# Nanobody replacements at the FKBP-type domain of Candida glabrata FK506-binding protein 4

A tryptophan in a helix, surrounded by tyrosines and phenylalanines, marked the site on the target, the PPIase FKBP-type domain of Candida glabrata FK506-binding protein 4. All structures and outcomes here were computed predictions, untested by experiment.

Target sequence: GSKVGMRYIGKLKNGKVFDKNTSGKPFYFKLHRGEVIKGWDIGVTGMAIGGERRIVIPAPYAYGKQTLPGIPANSELTFDVKLVSLK

Starting nanobody: EVQLVESGGRLVRTGGSLRLSCAASGDIFSIYAMGWFRQAPGKEREVVAEIRLDDGSTWHADFVKGRFTISRDNAKNTVYLQMNSLKPEDTAVYYCAARGPRMVLVYPYHWGQGTQVTVSS

In silico complex, binder last:
């Protein structure tokens, strides 16, 4: 339920960036409230403020078989994340 | 809250053309991009095209390049999908979709109700 503020770079398996937040307002969400894909709730749990992780999310914990602009079906996603705020 | 209303789906012959429209209302200032998805019976919903509202840049799936064009009318908060050279495999329910800038959200899209496009031989 904690509110977290995040910086991130999201990449496809081939290294192509499909989403990022590296400047400006951090991305804020409440942990374990179903606001983000499952792999994020799992992967960012237990981070400390200032902490950085690389999380590799298999498709079932991301978007599965659905296609999105620039994200093929069954895509594994890799995020480099940094926790910048915890409330 | 964002509401999306599609129109324009109908039966057309192979090789024909059709233009779909989607009007957005409600909290329209939260919308970063609008686009079209489609879902044929027994298949997963798939993205067809997207247009970003900040710079007008477009993205089209490879299976529709050269045939479908997404465009917009900012004065009405309306996007269009011009569909040319239609094939039977284009038969599907076409959904308008709108999203904010963050792809990591579980529910990144607001969805319309869908409009049926049927392409006959």
């Amino acid at each position: 339920g904690s509110k977290v503020g995040m910086r991130y770079i999201g990449k496809l398996k081939n290294g192509k960036v499909f989403d990022k937040n590296t400047s400006g307002k951090p991305f804020y969400f409440k942990l374990h409230r179903g606001e983000v894909i499952k792999g994020w709730d799992i992967g960012v749990t237990g981070m400390a403020i200032g902490g950085e992780r690389r999380i590799v999310i298999p498709a079932p914990y991301a978007y599965g078989k659905q296609t999105l602009p620039g994200i093929p079906a069954n895509s594994e996603l890799t995020f480099d994340v940094k926790l910048v705020s915890l409330k | 809250e964002v509401q999306l209303v599609e129109s324009g789906g109908r039966l057309v012959r192979t090789g024909g053309s059709l233009r779909l429209s989607c009007a957005a209302s409600g909290d329209i200032f939260s919308i970063y991009a609008m686009g079209w998805f489609r879902q044929a019976p027994g298949k997963e919903r798939e993205v067809v095209a997207e247009i970003r509202l900040d710079d007008g840049s477009t993205w089209h799936a490879d299976f529709v390049k050269g045939r479908f064009t997404i465009s917009r009318d900012n004065a009405k908060n309306t996007v269009y999908l011009q569909m040319n050279s239609l094939k039977p495999e284009d038969t599907a329910v076409y959904y308008c979709a709108a999203r904010g800038p963050r792809m990591v959200l579980v529910y990144p899209y607001h969805w319309g109700q869908g409009t049926q496009v049927t392409v006959s031989s």

Numbering ran sequentially along each chain, without an antibody scheme. The binder's CDR3 loop, including positions 101 to 109, lay across the pocket at target Trp40, while its framework and CDR2 met target Thr67 to Pro69. Below, replaced residues belong to the binder and their contact partners to the target. Each variant was built from, and compared with, the best design so far.

## Variant 1: p.Glu50Phe, p.Tyr109Ile

Glu50 in CDR2 had rested against target Pro69, and Tyr109 against Leu68. Predicted affinity fell. The variant could not be placed reliably, so contacts offered no explanation.

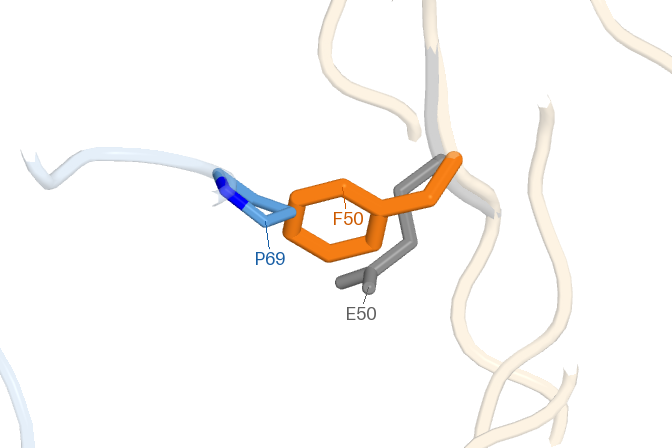
The p.Glu50Phe replacement, overlaid on the earlier pose, with the old side chain gray, the new one orange and target Pro69 blue. These views use one predicted model apiece and draw its polar contacts as dashes; the discussion ignores those that don't recur across predictions.

## Variant 2: p.Met103Arg, p.Val104Tyr, p.Leu105Phe

Met103 had touched target Asp19 and Leu68, and Leu105 had touched Phe27. Val104 had sat among Tyr8, Phe27, Trp40 and Phe79. The replacements were predicted to weaken binding. No dependable arrangement emerged; the larger side chains may have crowded the site.

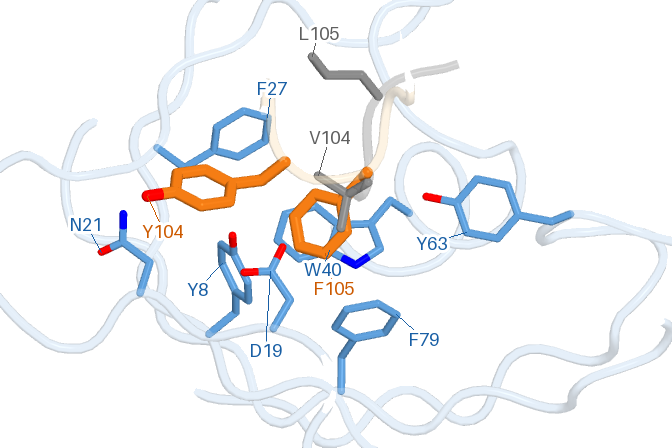
The p.Val104Tyr and p.Leu105Phe replacements near target Phe27 and Trp40.

## Variant 3: p.Val104Ala, p.Leu105Met

Val104 had occupied the aromatic pocket, with Leu105 alongside target Phe27. This variant came out behind in the prediction. Its placement was uncertain, but alanine plausibly left the pocket underfilled.

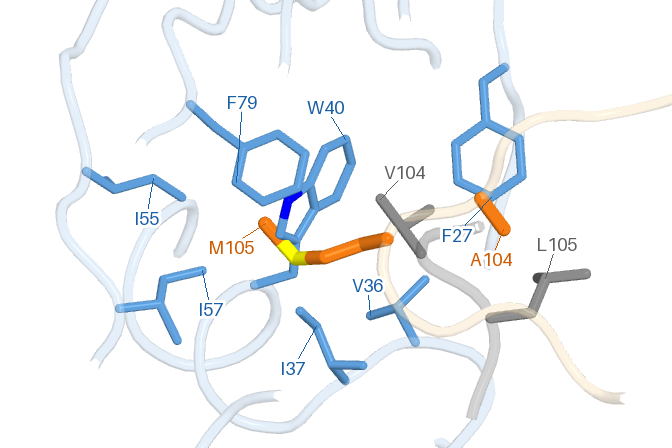
The p.Val104Ala and p.Leu105Met replacements on the earlier pose, near target Phe27 and Trp40.

## Variant 4: p.Met103Ile, p.Val106Glu

The Met103 backbone had hydrogen-bonded to target Asp19 and Tyr63, while Val106 lay against Gly34, Glu35 and Val36. Predicted affinity was about level, and the starting design was retained. The pose differed: Ile103 took up the pocket contacts formerly made by Val104, and Glu106 had no lasting partner. Repulsion from target Glu35 may have encouraged the shift.

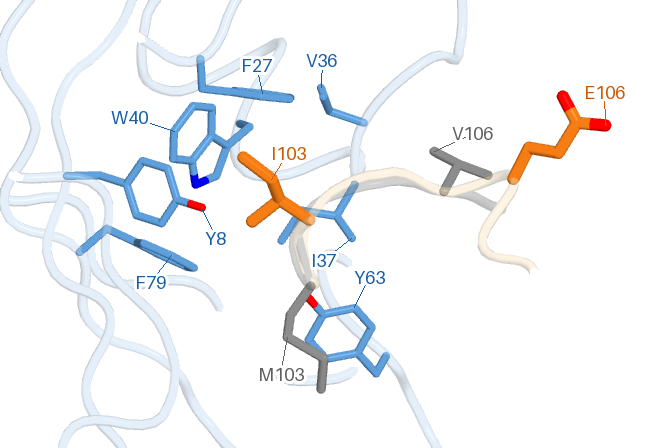
The p.Met103Ile and p.Val106Glu replacements with target Phe27, Ile37 and Trp40.

## Variant 5: p.Val104Pro, p.Pro108Leu

Val104 had shared a backbone hydrogen bond with target Ile37; Pro108 had no consistent contact. Modelled binding weakened. The complex was poorly defined, perhaps because adding one proline and removing another reshaped CDR3.

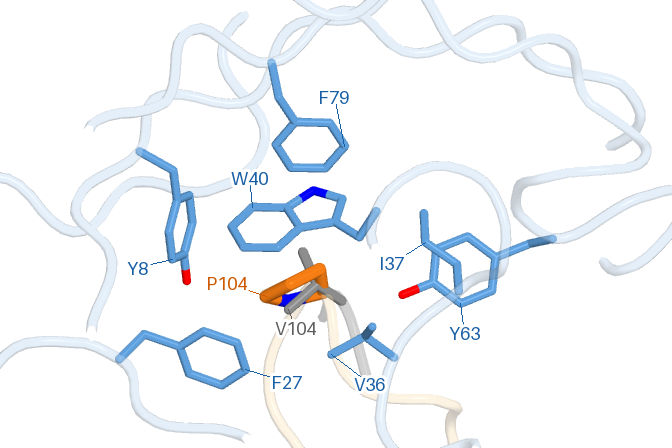
The p.Val104Pro replacement beside target Ile37 and Trp40.

## Variant 6: p.Ser30Asp, p.Met103Arg

Ser30 in CDR1 had lacked a regular partner, whereas Met103 met target Asp19 and Leu68. The prediction put this variant behind. Without a trustworthy pose, the cause stayed open.

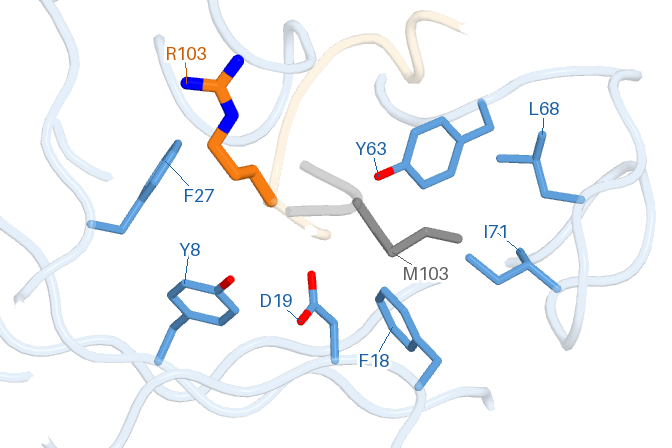
The p.Met103Arg replacement near target Asp19, Tyr63 and Leu68.

## Variant 7: p.Arg102Leu, p.Pro108Trp

Arg102 had formed a salt bridge with target Asp19 and hydrogen bonds to Tyr8 and the Lys20 backbone; Pro108 had no stable partner. Predicted affinity dropped. The binder found no clear position, possibly in part because leucine's side chain cannot form hydrogen bonds.

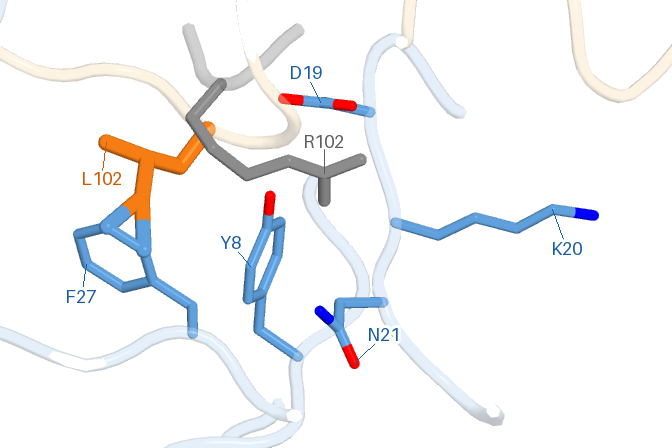
The p.Arg102Leu replacement near target Tyr8, Asp19 and Lys20.

## Variant 8: p.Arg102Ser, p.Met103Leu, p.Val104Ile

Arg102 and Met103 had both engaged target Asp19, with Val104 in the pocket. Together the replacements were predicted to strengthen binding, giving a new best design so far.

Ser102 gave up the salt bridge but still hydrogen-bonded to Tyr8 and touched Phe27. Leu103 kept the backbone bonds to Asp19 and Tyr63, and Ile104 kept valine's partners. Isoleucine's extra carbon may have filled the pocket more snugly, although its effect was not isolated.

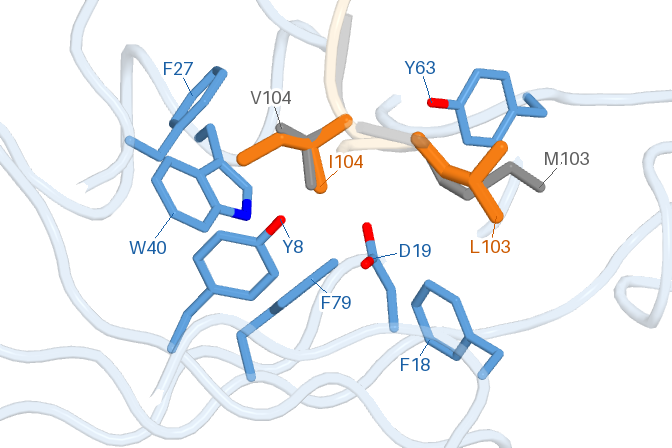
The p.Val104Ile and p.Met103Leu replacements among target Asp19, Trp40 and Tyr63.

## Variant 9: p.Pro101Lys, p.Tyr109Val

Pro101 had grazed target Asp19, and Tyr109 had leaned on Leu68. Predicted affinity fell sharply. No reliable complex resulted; valine may have been too short to cover Leu68.

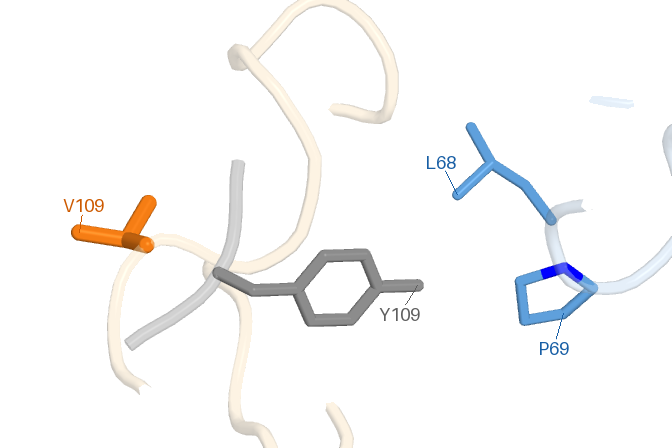
The p.Tyr109Val replacement on the earlier pose, beside target Leu68 and Pro69.

## Variant 10: p.Trp59Leu, p.Ser102Asp

Trp59 in CDR2 had lain against target Pro69, and Ser102 had hydrogen-bonded to Tyr8. The pair was predicted to weaken binding. Placement was doubtful, but losing a ring against proline or bringing a negative charge near target Asp19 could have been costly.

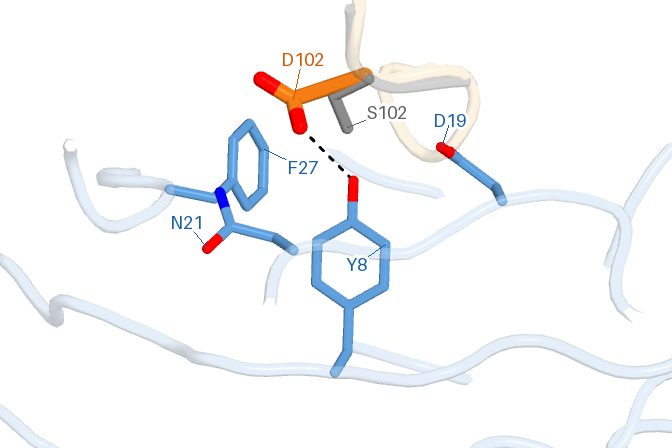
The p.Ser102Asp replacement near target Tyr8 and Asp19.

## Variant 11: p.Pro101Asn, p.Ser102Tyr, p.Ile104Met

Pro101 had brushed target Asp19, Ser102 had contacted Tyr8 and Phe27, and Ile104 had filled the pocket. The variant came out far behind in the prediction. Its geometry was unresolved; tyrosine's bulk or methionine's flexibility may have disturbed the fit.

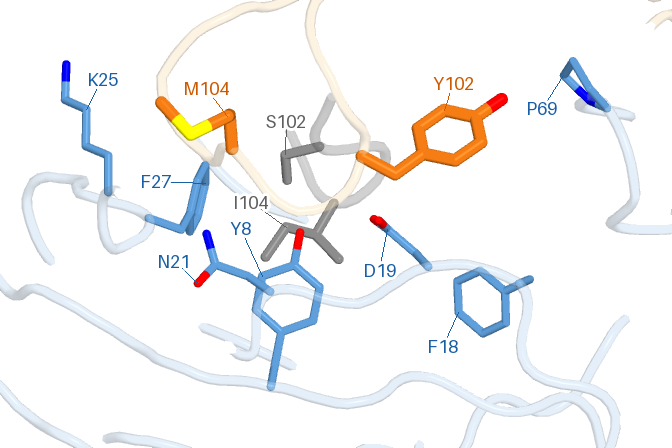
The p.Ile104Met and p.Ser102Tyr replacements on the earlier pose, near target Tyr8 and Phe27.

## Variant 12: p.Leu105Arg, p.Tyr107Asn

Leu105 had touched target Phe27 and, in this design, bonded to Tyr63 through its backbone. Tyr107 had no persistent contact. Predicted affinity rose greatly, and both replacements were carried forward.

Arg105 stayed against Phe27 while adding a salt bridge to Glu35 and a hydrogen bond to the Tyr28 backbone. Arginine's hydrocarbon stem and charged tip seemed suited to this aromatic and acidic rim. Asn107 gained no partner, though an indirect contribution remained possible.

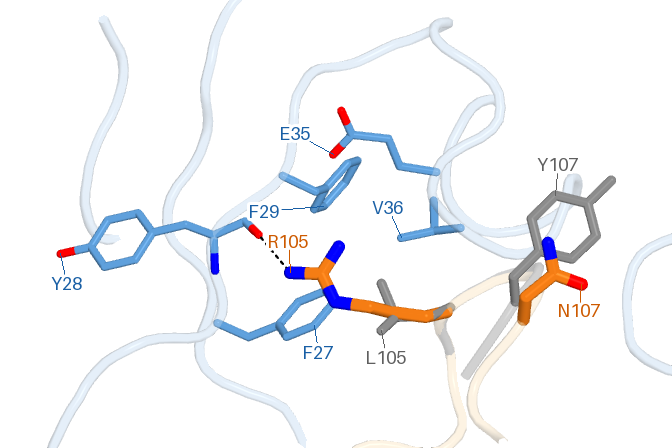
The p.Leu105Arg and p.Tyr107Asn replacements with target Phe27, Tyr28 and Glu35.

## Variant 13: p.Trp59His, p.Leu103Ala, p.Arg105His

Trp59 had covered target Pro69 and Gly70, the Leu103 backbone had bonded to Asp19 and Tyr63, and Arg105 had paired with Glu35. Much weaker binding was predicted. The pose was uncertain, but histidine, shorter and mostly neutral, probably could not sustain arginine's salt bridge.

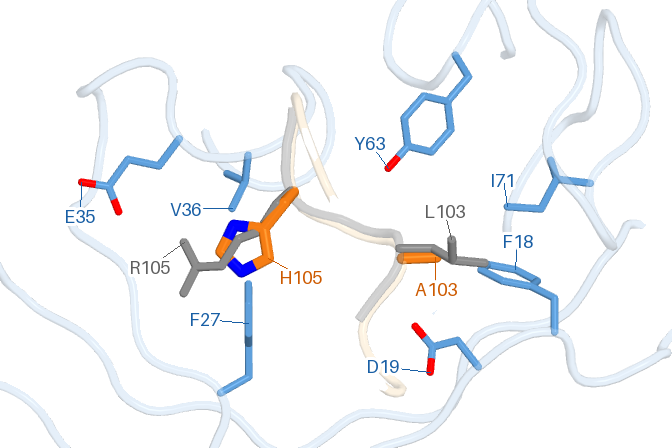
The p.Arg105His and p.Leu103Ala replacements near target Asp19, Phe27 and Glu35.

## Variant 14: p.Pro101Arg, p.Val106Ala

Pro101 had skimmed target Asp19, and Val106 had pressed against Glu35 and Val36. This variant came out ahead in the prediction and became the best design so far.

Arg101 still only grazed Asp19. Ala106 kept the backbone bond to Glu35 and the Val36 contact, and binder framework Glu44 newly met target Lys65. These contacts did not clearly explain the gain.

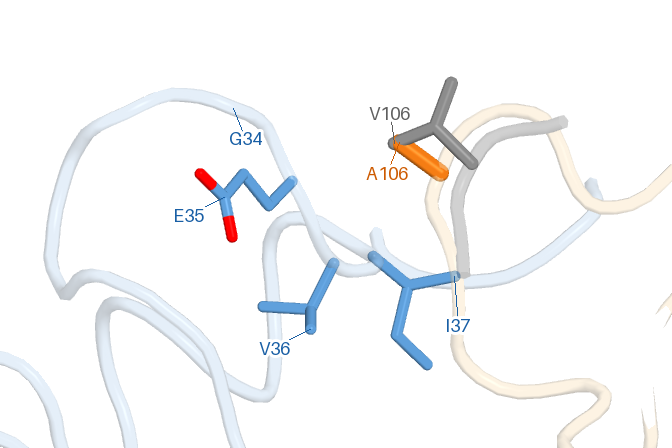
The p.Val106Ala replacement beside target Glu35 and Val36.

## Variant 15: p.Leu103Tyr, p.Ile104Met, p.Ala106Trp

Leu103 had bonded to target Asp19 and Tyr63, Ile104 had occupied the pocket, and Ala106 had touched Val36. Predicted affinity dropped steeply. The backbone bonds survived, and Tyr103 additionally reached Pro69, Met104 Phe18, and Trp106 Ile37. Added contacts did not account for the loss; the extra bulk may have strained the loop.

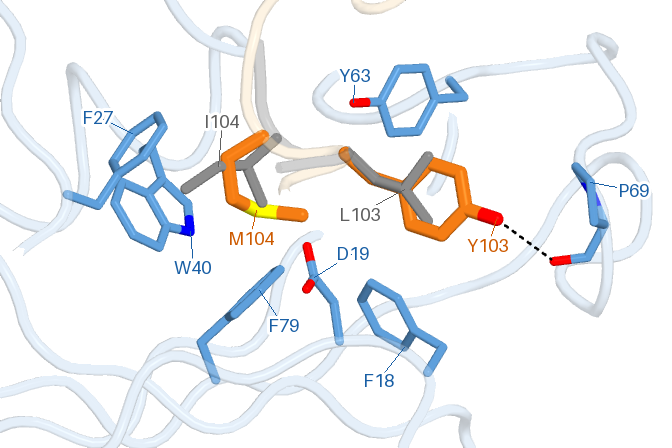
The p.Ile104Met and p.Leu103Tyr replacements among target Phe18, Trp40 and Pro69.

## Variant 16: p.Ile104Trp, p.Arg105Ile

Ile104 had sat against target Trp40, while Arg105 engaged Phe27, Tyr28 and Glu35. The replacements were predicted to weaken binding greatly. Trp104 contacted the pocket extensively, hydrogen-bonding to Tyr8 and Asp19, but binder Ser102 and Leu103 lost their respective bonds to those residues. Ile105 made only glancing contacts. These losses, including the salt bridge, probably outweighed the new packing.

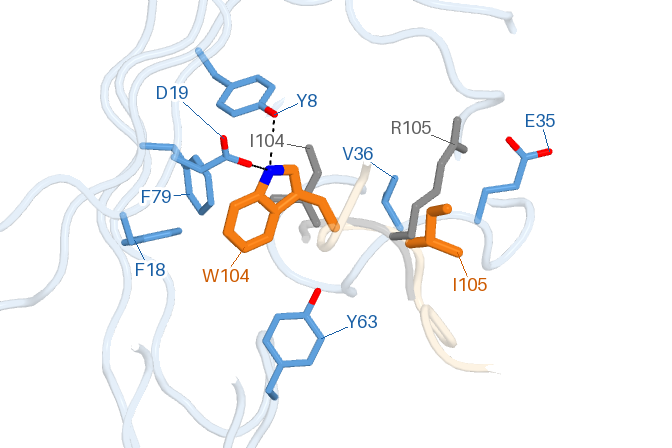
The p.Ile104Trp and p.Arg105Ile replacements near target Tyr8, Asp19 and Glu35.

## Variant 17: p.Leu103Arg, p.Arg105Leu, p.Ala106Val

Leu103 had bonded to target Asp19 and Tyr63, Arg105 had paired with Glu35, and Ala106 had met Val36. Computed affinity declined. Arg103 reached Ile71 and the Pro69 backbone, but Leu105 retained only Phe27. Binder Glu44 lost target Lys65, and binder Val47 and Ser102 lost their bonds to Thr67 and Tyr8. Moving the arginine apparently failed to compensate.

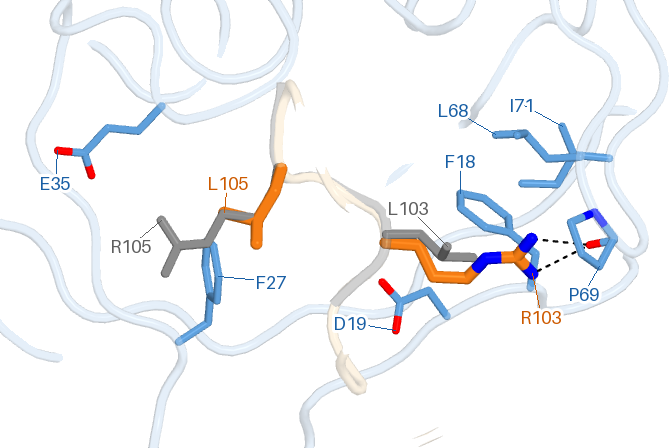
The p.Leu103Arg and p.Arg105Leu replacements with target Phe27, Glu35 and Pro69.

## Variant 18: p.Ser102Glu, p.Ile104Leu, p.Ala106Gly

Ser102 had bonded to target Tyr8, Ile104 had reached Phe79, and Ala106 had rested on Val36. The prediction placed this variant far behind. Each new residue lost that interaction, although Leu104 picked up Val36, and binder Arg105 lost its bond to target Tyr28. Leucine's different branching and glutamate's charge near target Asp19 may both have contributed.

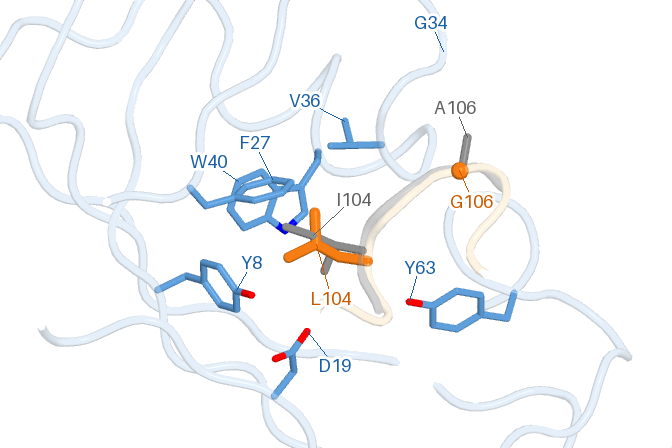
The p.Ile104Leu and p.Ala106Gly replacements near target Phe27, Val36 and Trp40.

## The final design

Variant 14 was the best overall, far ahead of the start in predicted binding, with a moderately confident interface. It carried p.Pro101Arg, p.Arg102Ser, p.Met103Leu, p.Val104Ile, p.Leu105Arg, p.Val106Ala and p.Tyr107Asn.

Final sequence: EVQLVESGGRLVRTGGSLRLSCAASGDIFSIYAMGWFRQAPGKEREVVAEIRLDDGSTWHADFVKGRFTISRDNAKNTVYLQMNSLKPEDTAVYYCAARGRSLIRANPYHWGQGTQVTVSS

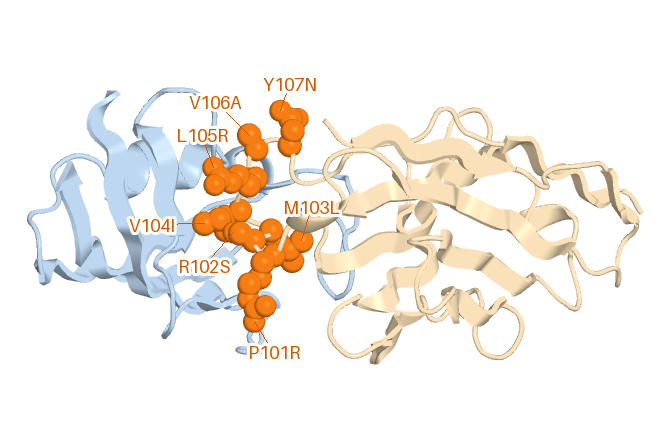
The final complex, with the target pale blue, the binder pale orange and side chains differing from the start as orange spheres.

## What the predictions favored

Every variant combined replacements, so preferences at single positions remained inferences. The predictions favored a compact, beta-branched hydrophobic residue, isoleucine in the best design, at binder position 104 in the pocket at target Trp40. Beside it they favored arginine at 105, spanning target Phe27, Tyr28 and Glu35.

Around that core, they favored a small hydrogen-bonding serine at binder position 102, leucine at 103 and alanine at 106, with the loop's backbone bonded to target Asp19, Glu35, Ile37 and Tyr63. Binder Val47, Glu50, Trp59 and Tyr109 formed a second patch on target Thr67 to Gly70, and variants that altered it fell behind.

Changes to avoid, on these predictions, included aromatic, unbranched or very small residues at 104, acids at 102, arginine at 103, and removal of Arg105. Bulkier side chains that touched more of the target did not bring higher predicted affinity.